The target is an Asp23/Gls24 family envelope stress response protein from Chloroflexota.

Target sequence: MSETNPLGNIFVSHRAIASIAHMAAIESYGVVGLAAKNLAEDLANKIVKDPSKGVEVEFKDDGIIVDLYIIVEYGTRIKMVTSSVAENVRYQIEKWLELPVKEVNVHVRGLRISDTD

Starting nanobody (both chains are numbered sequentially): QVQLQESGGGLVQAGGSLTLSCAVSGLTLNKAVMGWFRQAPGKEREFVAAIVPLFGLIYYTDSVKGRFTISRDNAKNTVFLQMNSLKPEDTAVYYCAAYDISKGPGLKEPEQYDYWGQGTQVTVSS

Here is the predicted structure of the unmutated complex.
């Protein structure tokens, strides 16, 4: 467990940030879930249930950097999906935690076909 | 339909303790922001504490920090407010309140909350 107090007297855990990011991401059109960063584990486009496995957080002096790993619905416009996710994740984190968000980086790790045989 | 029912209020001496409970039906705690508010006679309803179980976030007003603890039991769909080191200034009707987490933050504002309990009286004698 790491100390997470880089922005003064506020203590914010990776789990809180990951939970907010997870909710914001899955609410966004075209997102089916989060995936692990580890490519060997994701060859089957596996959706992780623990938000902390698909969200990385880095604390900087002037804000936080969030990296998300998502699985996107096949047939959606990926650039629009990633932009919408980044905007919603930033909005939710800043509103719930009142922390400045420096960057939100959205990585597409896979696609899911909603109409499978 | 969402229903909130507070219990656990009463008369207590200064320095004493009480535990308030809020039983929730019609809304699961992981879909809710749960808040405690209080209203003393002749005063406006004020924010006391809130819990956002899905995110693991807890908020307190400054005057109760270190004395009050909000917690939950998801299996019973119940929220608690443990009140320690009570002062006469804590005398009020305490209200449990809730809104769906999708409505966003703003949890310190009574207007954000869509569902309210009937309240339970807490009286702290000097």
């Amino acid at each position: 467990m790491s100390e997470t107090n880089p922005l003064g007297n506020i203590f914010v855990s990776h789990r809180a940030i990951a939970s907010i990011a997870h909710m914001a991401a899955i609410e966004s059109y075209g997102v089916v879930g989060l995936a692990a960063k580890n490519l060997a584990e994701d060859l089957a486009n596996k959706i992780v249930k623990d938000p902390s496995k698909g969200v990385e957080v880095e604390f900087k002096d002037d804000g936080i950097i969030v990296d998300l790993y998502i699985i996107v619905e096949y047939g959606t416009r990926i650039k629009m999906v990633t932009s919408s996710v980044a905007e919603n994740v930033r909005y939710q984190i800043e509103k719930w935690l009142e922390l400045p968000v420096k960057e939100v980086n959205v990585h597409v790790r896979g696609l899911r076909i909603s109409d499978t045989d | 339909q969402v229903q909130l029912q507070e219990s656990g209020g009463g008369l207590v001496q200064a320095g004493g303790s009480l535990t308030l409970s809020c039983a929730v039906s019609g809304l699961t705690l992981n879909k809710a922001v749960m808040g405690w508010f209080r209203q003393a006679p002749g005063k406006e309803r004020e924010f006391v504490a809130a819990i956002v179980p899905l995110f693991g976030l807890i908020y307190y007003t400054d005057s109760v920090k270190g004395r009050f603890t909000i917690s939950r039991d998801n299996a019973k769909n119940t929220v608690f407010l443990q009140m320690n080191s009570l002062k006469p200034e804590d005398t009020a009707v305490y209200y449990c309140a809730a809104y769906d987490i999708s409505k966003g933050p703003g949890l310190k504002e009574p207007e954000q909350y869509d569902y309210w309990g009937q309240g339970t009286q807490v009286t702290v004698s000097s």

Every structure and outcome here comes from a computer prediction, with nothing measured in the lab.

## Step 1

Problem: How does the starting nanobody respond to L54I + G56Y in CDR2 + L107W in CDR3?

Solution: It is predicted to bind better and becomes the running best. L54 only grazed target S19 and M23, whereas I54 packs against M23 and hydrogen-bonds to S19 through its backbone. Y56 reaches target R15 and S19, where glycine had no stable contact. W107 rests against target W96, which leucine only brushed. Fuller packing probably helps, though the replacements share the credit.

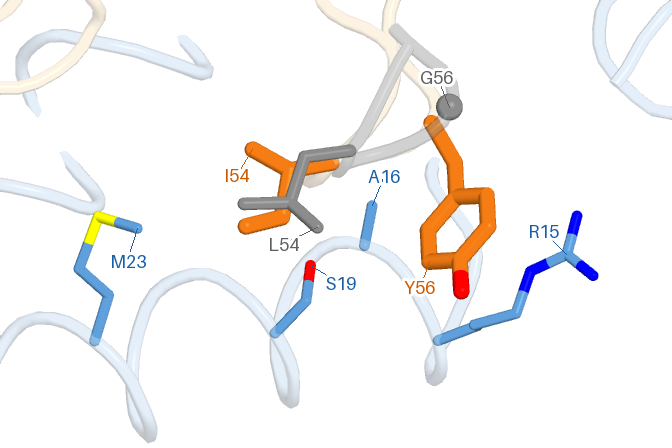
G56Y and L54I near target R15, A16, S19 and M23, with old side chains gray (overlaid on the new pose), new ones orange and target residues blue. Dashes in these pictures mark polar contacts in a single prediction; the description keeps to bonds found in a majority of the models.

## Step 2

Problem: What does I51S + F55L + Y99P do to the running best?

Solution: It underperforms badly in silico and is dropped. No reliable pose emerges. F55 lay across target S19, I20, M23 and W96, a largely hydrophobic patch that leucine may cover poorly. I51 and Y99 had little or no target contact, but replacing them could disturb the nanobody's fold.

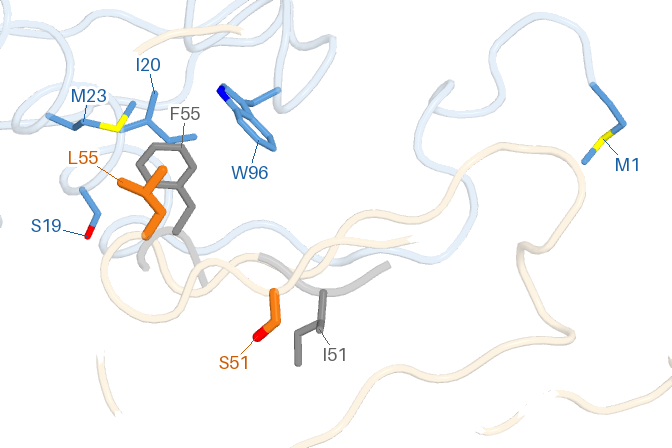
F55L and I51S with target M1, S19, I20, M23 and W96.

## Step 3

Problem: How does F55Y + K108R fare?

Solution: The pair comes out ahead in the prediction and is carried forward. Y55 covers the same patch as phenylalanine. R108 forms a salt bridge with target E98, whereas lysine had no lasting contact. That charge pair is the likelier source of the gain, which comes despite Y56 losing touch with target S19.

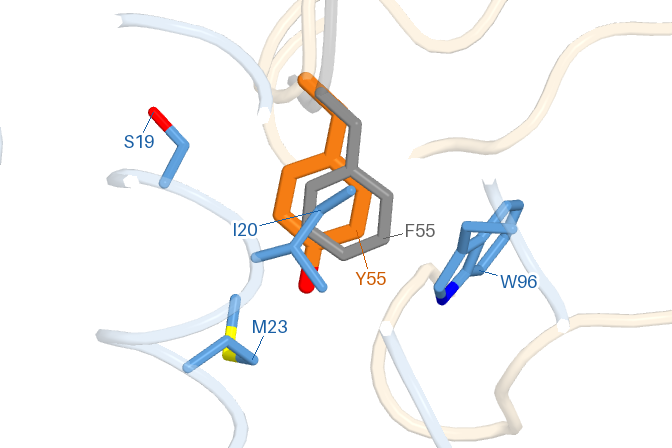
F55Y beside target S19, I20, M23 and W96.

## Step 4

Problem: What follows from Y55N + G104D?

Solution: Predicted binding is much weaker, so the running best stands. The model cannot place the binder confidently. Small, polar asparagine seems a poor substitute for the ring at 55, while aspartate adds charge and restricts the backbone where G104 skimmed target W96. Either could be responsible.

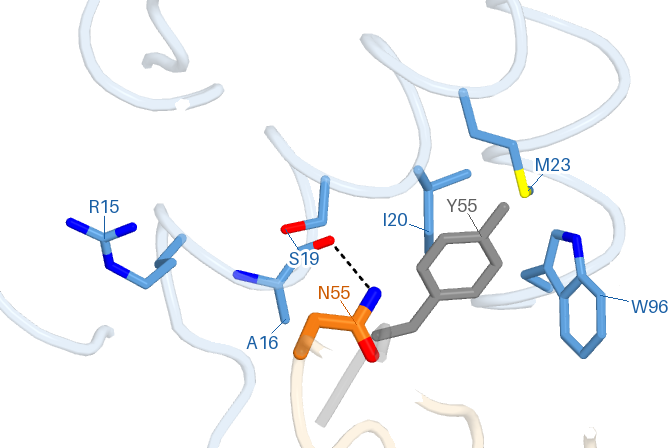
Y55N with target R15, A16, S19, I20, M23 and W96.

## Step 5

Problem: What is the effect of Y59I alone, in CDR2?

Solution: The variant is predicted to bind worse and is set aside. Y59 hydrogen-bonded to the backbone of target W96; isoleucine has no hydroxyl and leans on target I10 instead. The pose shifts, and binder Y56, L57 and Y60 gain contacts with target R15, A16 and F11, respectively. However, binder V33 and L57 leave target W96, and W107 leaves target E98. Tyrosine apparently helps seat the binder around W96.

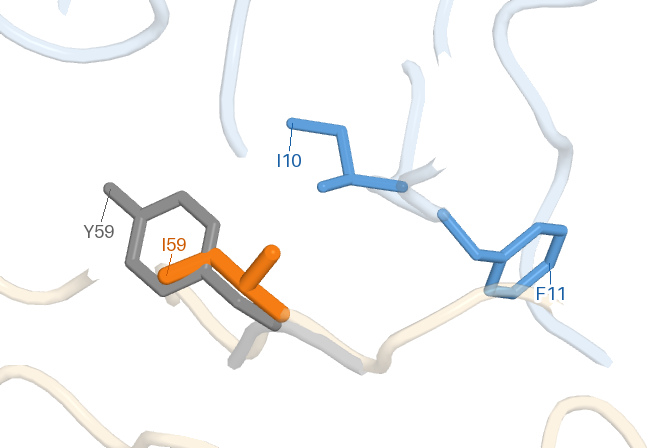
Y59I near target I10 and F11, with the old binder overlaid on the new pose.

## Step 6

Problem: Where does Y59G + P105L lead?

Solution: It falls far behind in the prediction and is discarded. No dependable pose is found. Glycine removes the side chain bonded to target W96, and leucine replaces a proline that sat against target K95 and W96 and probably stiffened CDR3.

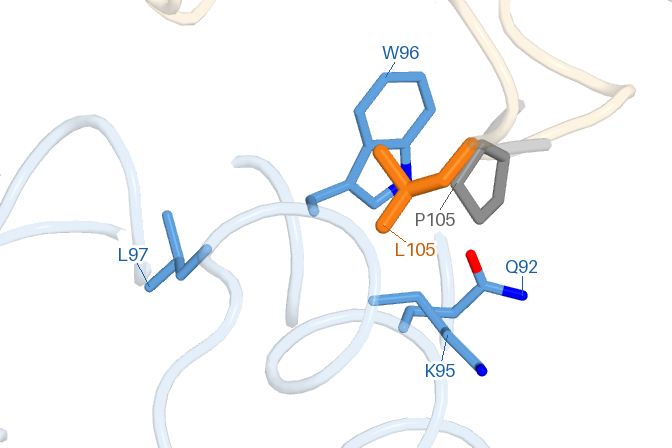
P105L with target Q92, K95, W96 and L97, overlaid on the earlier pose.

## Step 7

Problem: How does Y56F + P105L compare with the running best?

Solution: It is predicted to bind far worse and is not kept. The pose is again uncertain. Phenylalanine retains the ring that met target R15, so suspicion falls on P105L, shared with step 6, although neither step isolates it.

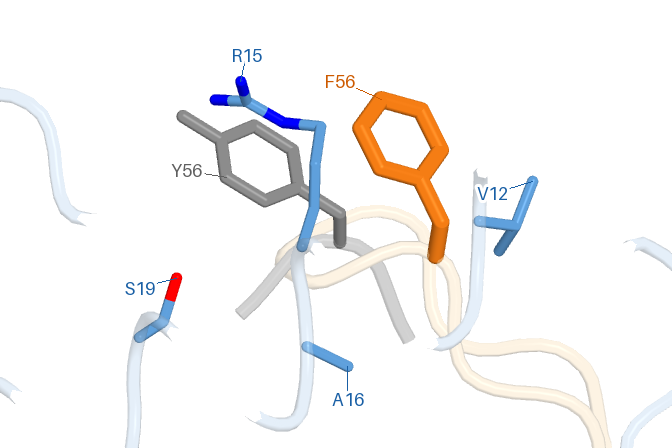
Y56F beside target V12, R15, A16 and S19.

## Step 8

Problem: What happens with Y56L + Y59K?

Solution: The pair underperforms in silico, leaving the running best unchanged. L56 still touches target R15, and K59 keeps the hydrogen bond to target W96's backbone while adding a salt bridge to target E98. These contacts do not explain the decline; perhaps flat, rigid rings fit better than the replacements.

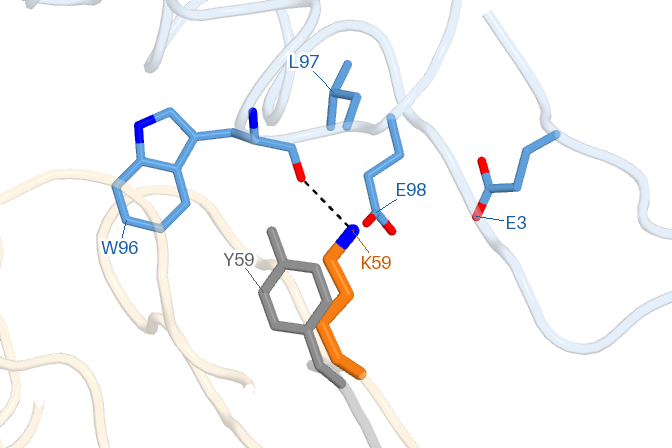
Y59K with target E3, W96, L97 and E98.

## Step 9

Problem: What comes of Y55Q + L57M + S102D?

Solution: Predicted binding is far weaker, and the variant is dropped. Its placement is unreliable. Position 55 loses its ring, and flexible methionine replaces the leucine nestled against target W96 and L97. Both could loosen the hydrophobic contact, though the new charge at 102, previously without stable target contact, may also matter.

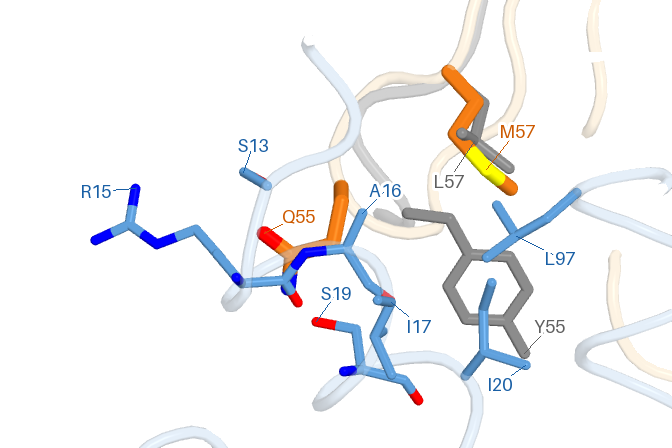
Y55Q and L57M near target S13, R15, A16, I17, S19, I20 and L97, overlaid on the earlier pose.

## Step 10

Problem: How does the nanobody take L57T + G104H + P105V?

Solution: It comes out far behind in the prediction, so none is retained. There is no trustworthy pose to inspect. Threonine offers target W96 and L97 less hydrophobic surface, and replacing the glycine-proline pair may reshape CDR3 beside target K95 and W96.

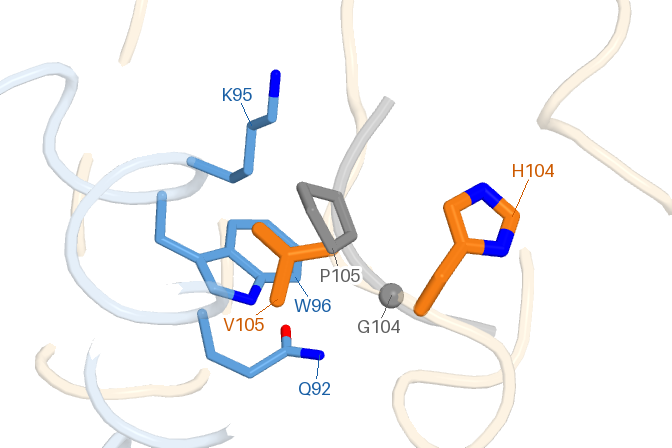
P105V and G104H with target Q92, K95 and W96, overlaid on the earlier pose.

## Step 11

Problem: What does Y55S + P105G bring?

Solution: The variant underperforms by a wide margin in silico and is set aside. No pose is predicted with confidence. Both replacements shrink side chains that touched target W96, plausibly leaving its ring poorly covered.

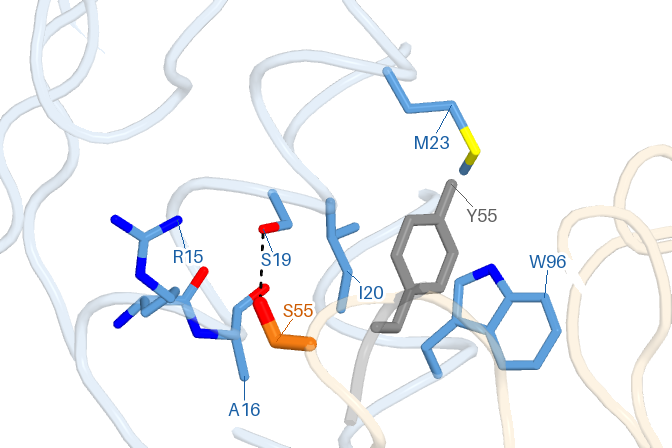
Y55S with target R15, A16, S19, I20, M23 and W96.

## Step 12

Problem: What is the effect of Y99R alone, in CDR3?

Solution: Predicted binding is stronger, making this the running best. Arginine, like tyrosine, only grazes target W96, but binder P105 now also reaches target Y91 and Q92. The benefit seems indirect, perhaps through how CDR3 settles against that helix.

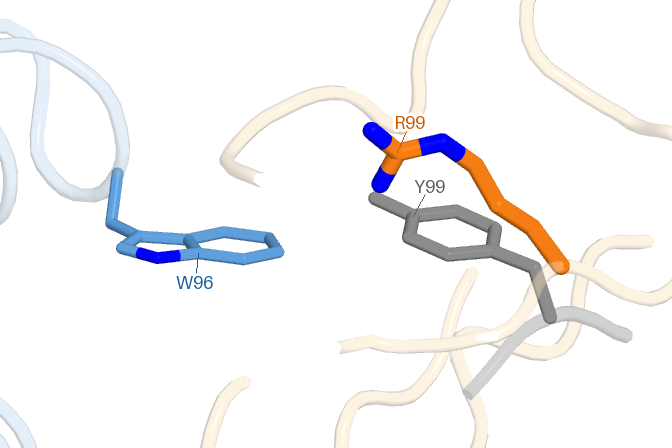
Y99R near target W96.

## Step 13

Problem: How does Y55F + S102K fare?

Solution: It outperforms the running best in silico and takes its place. F55 covers the same patch as tyrosine, and K102, like serine, has no lasting target contact. The pose shifts: binder I101 meets target M23, and I54 re-forms its backbone hydrogen bond to target S19. These contacts may explain the gain, but neither replacement can be credited alone.

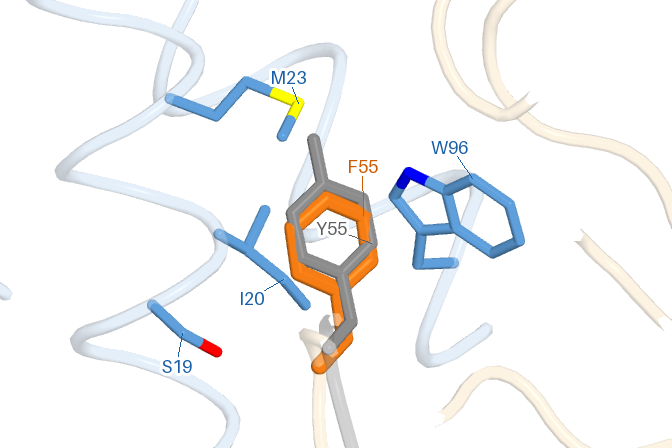
Y55F beside target S19, I20, M23 and W96.

## Step 14

Problem: What results from V52I + I54L + W107R?

Solution: The variant is predicted to bind much worse and is discarded. I52 touches target W96 as valine did. R107 also stays against W96, adds hydrogen bonds to the backbone of target K95 and W96, and turns tryptophan's packing on target E98 into a salt bridge. But L54, though still bonded to target S19, loses target M23, and P105 loses target Q92. The polar gains apparently cannot offset poorer packing.

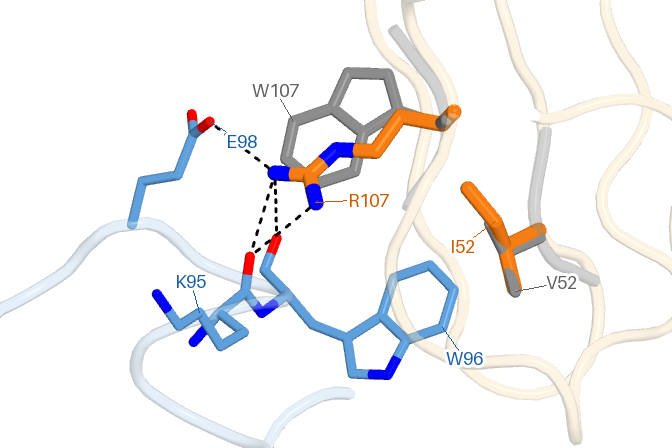
W107R and V52I with target K95, W96 and E98.

## Step 15

Problem: What happens with L57Y + G104Q + P105Q?

Solution: It lands far behind in the prediction, and the running best stays. The pose cannot be trusted. Tyrosine may crowd the space beside target W96 and L97, while the glutamines may disrupt the turn that held P105 against target Y91, Q92, K95 and W96.

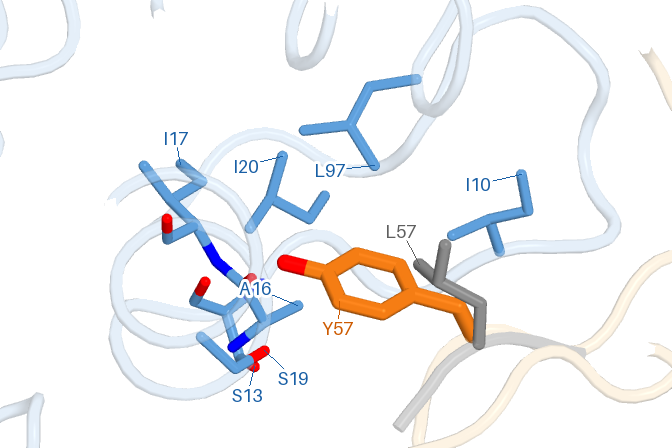
L57Y near target I10, S13, A16, I17, S19, I20 and L97, overlaid on the earlier pose.

## What the target wants

The overall best is the design from step 13, carrying L54I + G56Y + Y99R + S102K + L107W + K108R. It has a confidently modelled interface and is predicted to bind far better than the start.

Final sequence: QVQLQESGGGLVQAGGSLTLSCAVSGLTLNKAVMGWFRQAPGKEREFVAAIVPIFYLIYYTDSVKGRFTISRDNAKNTVFLQMNSLKPEDTAVYYCAARDIKKGPGWREPEQYDYWGQGTQVTVSS

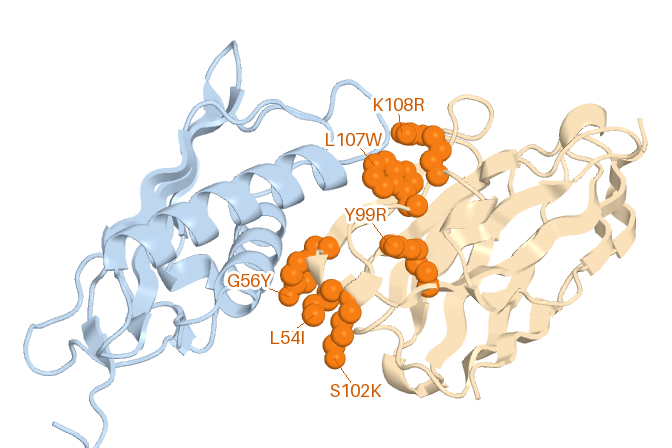
The final complex, with the target pale blue, the binder pale orange and side chains differing from the start as orange spheres.

The predictions favor enclosing target W96 with hydrophobic side chains: binder V33, V52, F55, L57, I101, P105 and W107. They favor an aromatic ring at 55, isoleucine at 54 against target M23, tyrosine at 56 against target R15 and S19, and tyrosine at 59 bonding to the backbone of target W96. Arginine suits 108, opposite target E98, and 99, where it seems to act indirectly.

They disfavor non-aromatic residues at 55, replacing L57, G104 or P105, and trading rings for extra polar contacts, although these changes were only tested in combinations.